The target is a helix-hairpin-helix domain-containing protein from Pseudomonadota.

Target sequence: MKKLVKILVAMMFAGSAWAAVDINTATQSELESVKGLGPSKAKAIIAYREKNGNFKSIEELDNVKGFGKSSIAKLRDELTVGSSRSSAKQENPGTKK

Starting antibody Fv, numbered sequentially along each chain: VH: EVQLQQSGAELVKPGASVKLSCTASGFTFTEYFTHWVKQRPEQGLEWIGRIIDSAGSTKYDPKFQGKATITADTSSNSAYLQLSSLTSEDTAVYYCSRDTFYSEPFYWGQGTLVTVSA VL: DIQMTQSPSSLSASLGGKVTITCKASQDIDNDLAWYQHKPGKGPRLLIHYADKLAPGIPSRFSGSGSGRDYSFSISNLEPEDIATYYCLQDYDGQTFGGGTKLEIK

The predicted pose of the binder on its target:
Amino acid sequence: MKKLVKILVAMMFAGSAWAAVDINTATQSELESVKGLGPSKAKAIIAYREKNGNFKSIEELDNVKGFGKSSIAKLRDELTVGSSRSSAKQENPGTKK
Amino acid sequence: EVQLQQSGAELVKPGASVKLSCTASGFTFTEYFTHWVKQRPEQGLEWIGRIIDSAGSTKYDPKFQGKATITADTSSNSAYLQLSSLTSEDTAVYYCSRDTFYSEPFYWGQGTLVTVSA
Amino acid sequence: DIQMTQSPSSLSASLGGKVTITCKASQDIDNDLAWYQHKPGKGPRLLIHYADKLAPGIPSRFSGSGSGRDYSFSISNLEPEDIATYYCLQDYDGQTFGGGTKLEIK
């Protein structure tokens, strides 16, 4: 039992423990565990996806009441949309020319 | 340098439509909020609406519902504002703005003057 | 449909002085409020976001405060480059600019 717990914790710390919360699949409790998401915002996320379907990107949180660009920026590293990235990498200017 | 280049000034007749463009140059960001903002002569800024380029979803100020249509073409790094059924009240400078991830500075276009004259 | 009431519509102040501008929202906007500087011939410049956080590269003589419906923005140690029109912007549900405050330095 302790060896299995250590393996699970190590695997979580090696990758899954630091994974962002998926706004398409997370429960209300899981959303509320995110710093900066209270019960009202968590309920709003769930209500939005139930009415409108899955989020296509983190930026669609701007369609949800209580989420502006500043609020989303604070949460961005804590949230994700399934296996697909919602945001592009910023590219350095010199690498394109 | 990332810059937003807006299409040139428009002189149009009442009742016509116009389509303005806003194109990013230099860098490719695949995720944008693209906003359009109106400023009538001697007046303040009015938000028209925005598109989330990655999702295609739009949101408009109620004043511009039915007046404005915002679209984007990610393959050309461009966004568009179409204004329909033009009246003299549509005479204004129209700005586009874009941001990439919320830690980046906003980028603003130079503005496009639309003049509606009989 | 969130309305933003910005006061005053114009200000005149001395170099080195301090000014304060206020915005009142028609409902609670949960600190989703920004302050912009706008000069003729240029696009607006973000100064403050999330009510009280400086945008990158903005000097600390700019500040913001407030919560709920009531927000304030101040510029201390006024400089000639601060001549501009200032706007609040709510980003809680859509976006709404305040009416603007034209700052002149005498």

Nothing here is measured experimentally; structures and binding effects alike are computational predictions.

Scoring the first trial, VH F27V + VL Y92N, suggests essentially unchanged predicted binding. VH position 27 makes no lasting contact with either side chain. VL Tyr92 rests against target Gly66, whereas the asparagine forms a backbone-to-backbone hydrogen bond with target Gly68. The pose shifts, with gains and losses that appear to cancel, and the starting design remains the current lead.

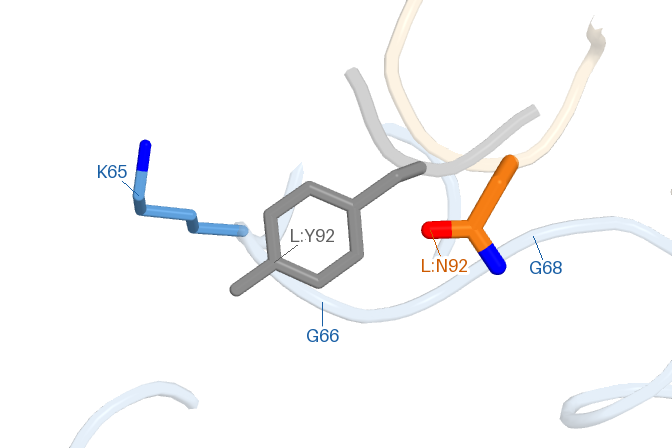
VL Y92N is shown with the old side chain in gray, the new one in orange, and target Lys65, Gly66 and Gly68 in blue. These views use one predicted model apiece and draw its polar contacts as dashes; only those that persist from model to model count as bonds in the text.

VH I52G + VL Y50Q is flagged for a predicted loss of affinity. In the current lead, VH Ile52 lies against target Glu59 and Glu60, while VL Tyr50 touches target Ser70 and Lys74 and makes a backbone hydrogen bond to the serine. The mutant cannot be placed reliably on the target. Losing two bulky contact surfaces is a plausible cause, and neither mutation is kept.

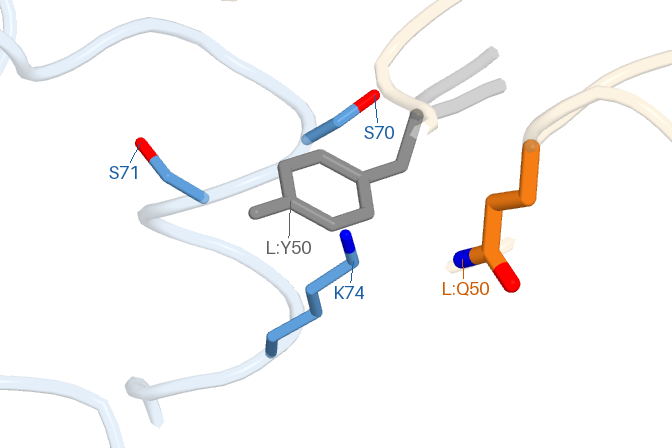
VL Y50Q is shown with target Ser70, Ser71 and Lys74.

When VH F33S + VH Y102S is applied, binding is expected to weaken. VH Phe33 spans target Glu59, Asp62 and Lys69, whereas VH Tyr102 only grazes target Ala73. No dependable pose emerges for the mutant. Removing the phenylalanine ring seems the likelier cause, although the trial does not separate the two, and both are dropped.

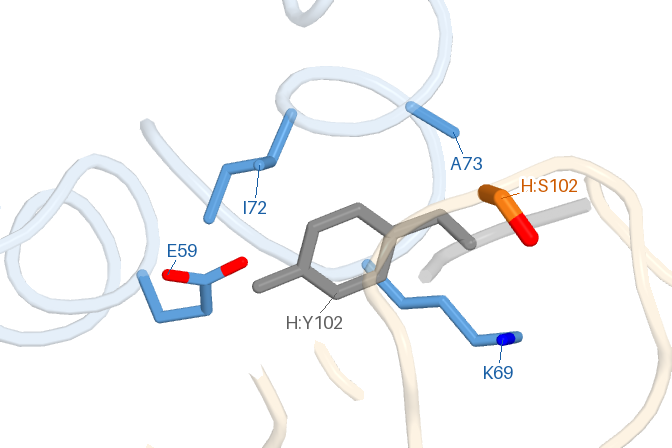
VH Y102S is shown with target Glu59, Lys69, Ile72 and Ala73.

Scoring VH E31R + VH A55S suggests better predicted binding. VH Glu31 holds a negative charge close to target Glu59; arginine instead lies along that glutamate and forms a salt bridge, though it also approaches the positive target Arg76. VH Ala55 touches target Lys56 and Glu60, while serine only brushes Glu60. Turning repulsion into attraction is a reasonable explanation, but the gain belongs to the pair, and this design becomes the current lead.

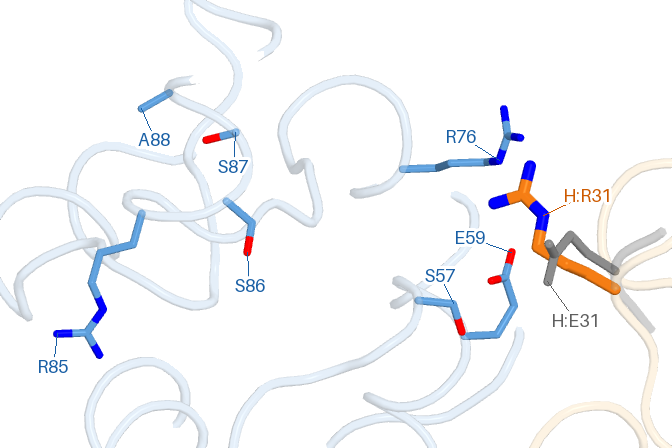
VH E31R is shown with nearby target residues, including Ser57, Glu59 and Arg76.

VH S103I + VH E104Q + VL I29V is flagged for a predicted gain in affinity. None of the original residues engages the target steadily, and of the replacements only VH Ile103 makes a glancing contact, with target Lys69. The contacts do not explain the gain. All three mutations pass into the current lead.

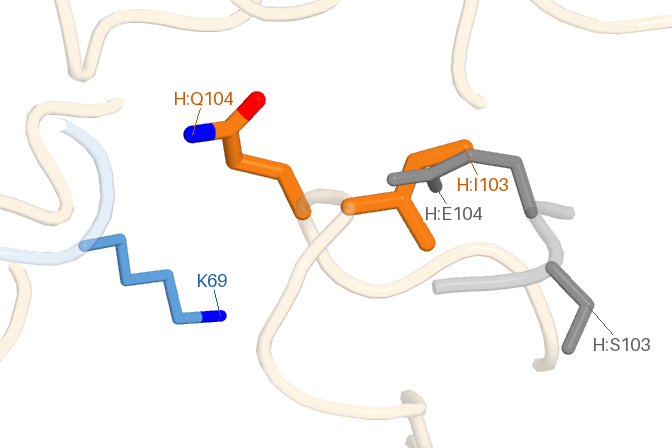
VH S103I + VH E104Q is shown near target Lys69, with the old binder laid onto the new pose.

When VL D32P is applied, the modelled interaction should weaken. In the current lead, VL Asp32 sits against target Lys69 and Ser70 and hydrogen-bonds to their backbone. Proline has no polar side chain to do this and scarcely reaches Ser70. The pose moves, and VL Tyr92 loses its packing with target Gly68. The aspartate probably helps anchor this stretch of backbone, and it stays.

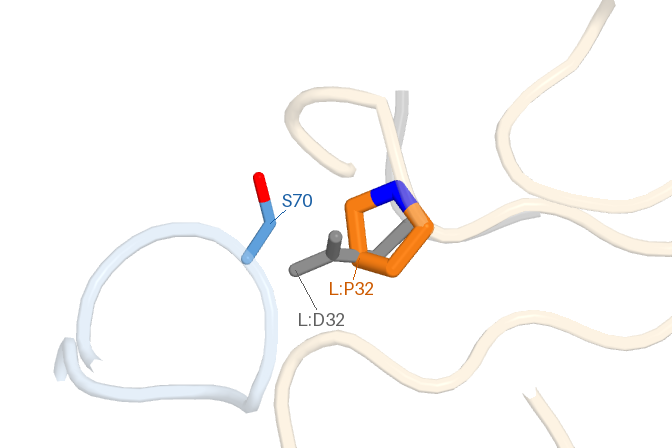
VL D32P is shown beside target Ser70, with the old binder laid onto the new pose.

Scoring VL D91Q + VL Y92Q suggests poorer predicted binding. VL Asp91 forms a salt bridge with target Lys69; neutral glutamine keeps the contact but loses the charge pairing. VL Tyr92 hydrogen-bonds to the backbone of target Gly66 and covers Gly68, whereas glutamine merely skims that loop. Either loss could matter, although the tyrosine was replaced without evident cost in the first trial. The current lead stands.

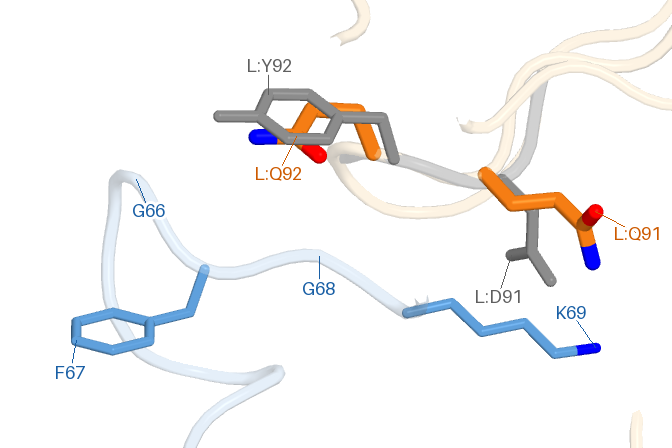
VL D91Q + VL Y92Q is shown with target Gly66, Phe67, Gly68 and Lys69.

VH F101L is flagged for a computed gain in affinity. The phenylalanine in CDR-H3 contacts target Glu59 and Ile72, and leucine keeps both while adding Lys69. As the pose adjusts, VH Ile52 meets target Glu59, and VL Asp30 and Asp32 gain hydrogen bonds to target Ser71 and Ser70, respectively, at the cost of some VL packing. A smaller, branched hydrophobe may fit this surface better than a flat ring. The mutation joins the current lead.

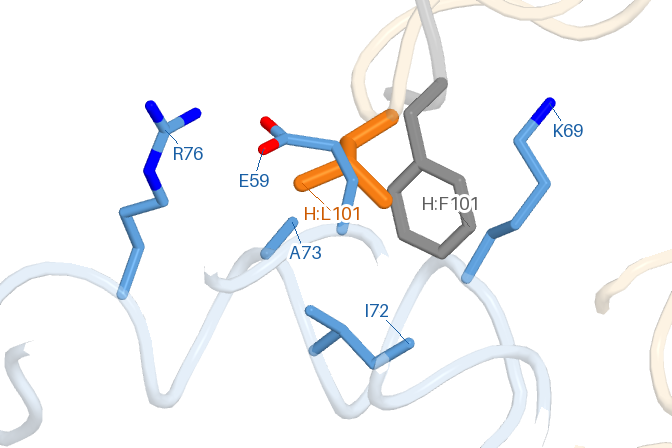
VH F101L is shown with target Glu59, Lys69, Ile72, Ala73 and Arg76, with the old binder laid onto the new pose.

When VH F106P + VL D52S + VL D93S is applied, binding is expected to stay about the same. None of these positions holds a steady target contact in the current lead or the mutant. A shift in pose adds contacts with target Lys69 and Ser70 and breaks the hydrogen bond from VL Asp30 to target Ser71. The mutations are not carried forward.

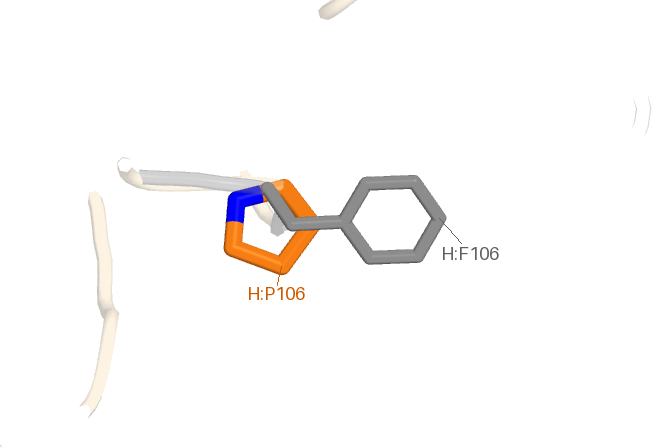
VH F106P is shown with no target residue close enough to draw.

Scoring VL D93S alone suggests little change in predicted binding. Neither aspartate nor serine at this CDR-L3 position engages the target, which may be why removing the charge matters so little. Elsewhere, VL Asp32 gains packing with target Ser70 and VL Asp30 loses its bond to target Ser71. The current lead is retained.

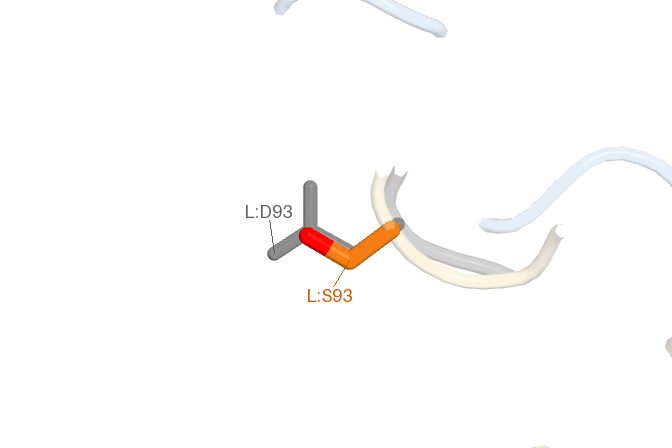
VL D93S is shown with the old binder laid onto the new pose and no target residue close enough to draw.

VH D99G is flagged for a predicted gain in affinity. The mutation removes a salt bridge to target Lys69, and glycine makes no stable contact of its own. In the shifted pose, VL Asp91 settles against that lysine, VH Ser54 hydrogen-bonds to target Ser57, and VH Ser55 trades a hydrogen bond with target Glu60 for packing. Hydrogen bonds to target Asp62 and Ser71 also disappear. Perhaps VL Asp91 is partner enough for the lysine, and glycine lets CDR-H3 seat more comfortably. This design becomes the current lead.

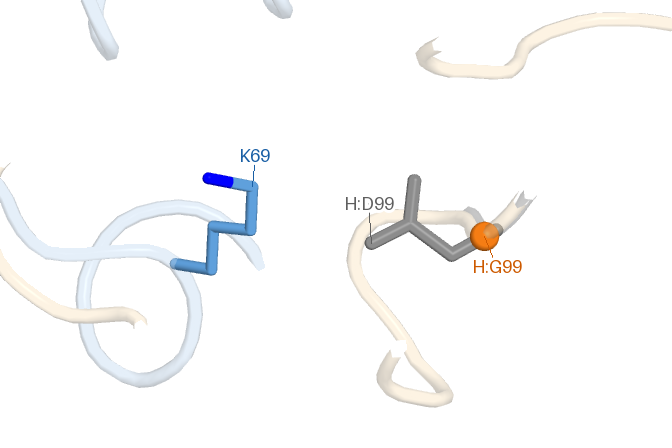
VH D99G is shown with target Lys69.

When VH F33L is applied, binding is predicted to weaken. Leucine preserves the ring's contacts with target Glu59 and Asp62 but misses Lys69. The pose changes, and VH Leu101 also leaves that lysine, picking up target Ile58 and Asp62. Hydrophobicity alone thus seems insufficient at VH position 33, where the reach of an aromatic ring may be needed. Phenylalanine is kept.

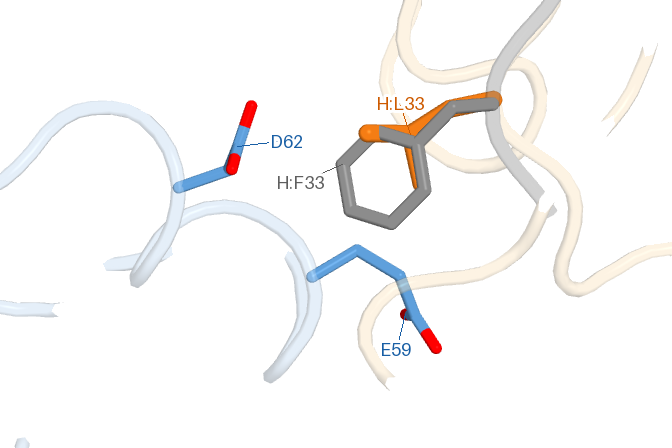
VH F33L is shown with target Glu59 and Asp62, with the old binder laid onto the new pose.

Scoring VL Y50Q + VL D91E suggests far poorer predicted binding. Glutamine gives up the contact between VL Tyr50 and target Ser70. VL Glu91 retains the salt bridge to target Lys69 but not the aspartate's close packing, and in the altered pose VH Phe33 loses the lysine too. The extra methylene may disturb the fit around it, although the missing tyrosine could contribute. Both mutations are discarded.

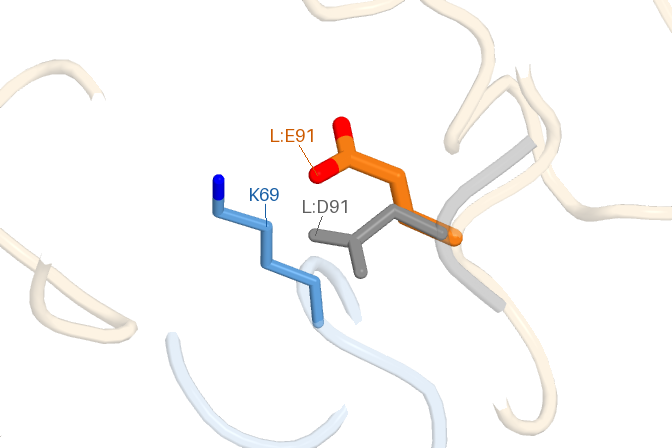
VL D91E is shown with target Lys69.

VL D30Y + VL D91E is flagged for a large predicted loss of affinity. VL Asp30 only brushes target Ser70 and Ser71, and tyrosine just grazes Ser70. The glutamate again keeps its salt bridge as the pose shifts, while both it and VH Phe33 lack packing with target Lys69. The recurrence points toward VL D91E, though that mutation is never tested alone. The current lead is unchanged.

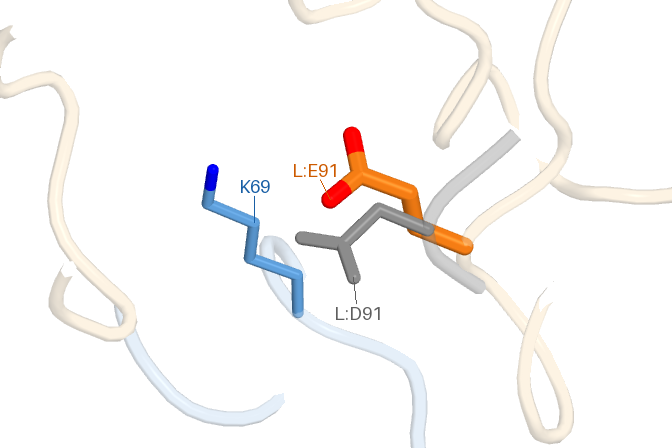
The VL D91E site is shown beside target Lys69.

When VH F33Y + VH S57P is applied, predicted binding should persist largely unchanged. Tyrosine maintains the ring's contacts with target Glu59, Asp62 and Lys69 and adds a hydrogen bond to the Glu59 backbone. Proline, like VH Ser57, touches target Glu60, but forfeits the hydrogen bond to target Asn63. The pose shifts, and gain and loss may offset each other. Neither mutation is adopted.

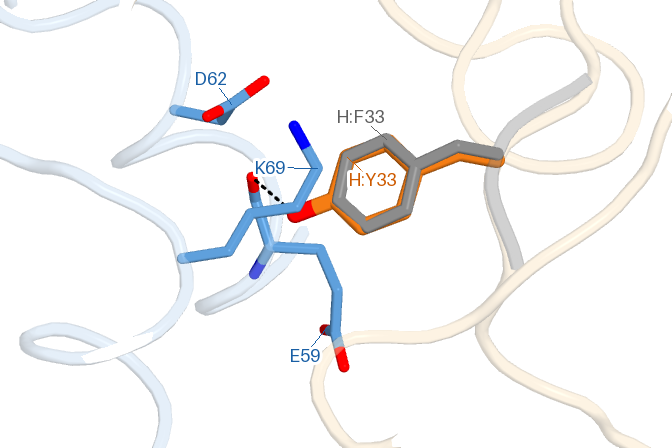
VH F33Y is shown with target Glu59, Asp62 and Lys69.

The best design overall carries E31R + A55S + D99G + F101L + S103I + E104Q in VH and I29V in VL. It is predicted to bind far better than the starting design, and its interface is modelled with confidence.

Final sequence: VH: EVQLQQSGAELVKPGASVKLSCTASGFTFTRYFTHWVKQRPEQGLEWIGRIIDSSGSTKYDPKFQGKATITADTSSNSAYLQLSSLTSEDTAVYYCSRGTLYIQPFYWGQGTLVTVSA VL: DIQMTQSPSSLSASLGGKVTITCKASQDVDNDLAWYQHKPGKGPRLLIHYADKLAPGIPSRFSGSGSGRDYSFSISNLEPEDIATYYCLQDYDGQTFGGGTKLEIK

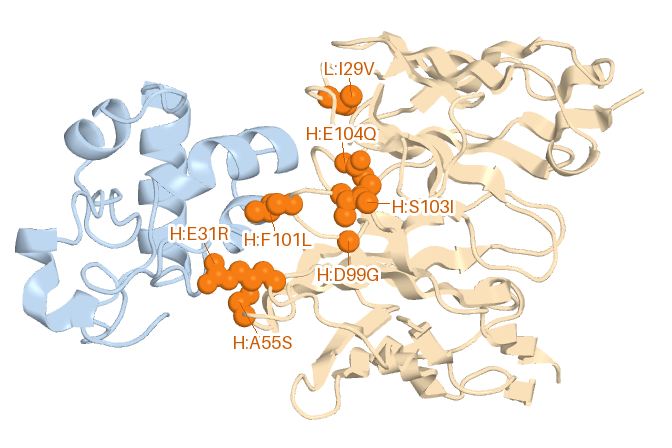
The final complex is shown with the target in pale blue, the binder in pale orange, and side chains that differ from the start as orange spheres.

The predictions favor a binder that fits closely around target Lys69. That means an aromatic ring at VH 33, where phenylalanine serves and tyrosine appears tolerated, leucine in preference to phenylalanine at VH 101, and the short acidic side chain of aspartate at VL 91. Another salt bridge to this lysine is not necessarily useful, since glycine is favored over aspartate at VH 99.

Opposite the acidic patch of target Glu59, Glu60 and Asp62, the favored design places arginine at VH 31, a salt bridge from VH Arg50 to target Asp62, the bulk of VH Ile52, and small polar serines in CDR-H2. Along target Gly66 to Ser70, it uses VL Asp32 and Tyr92 to hydrogen-bond to the backbone and VL Tyr50 to cover the serine.

The predictions argue against leucine at VH 33 and proline at VL 32. With less certainty, because these were changed only in pairs, they also disfavor glutamate or glutamine at VL 91, an acid at VH 31, serine at VH 33, and loss of bulk at VH 52 or VL 50. Around target Lys69 in particular, the length and shape of a side chain appear to matter as much as its charge.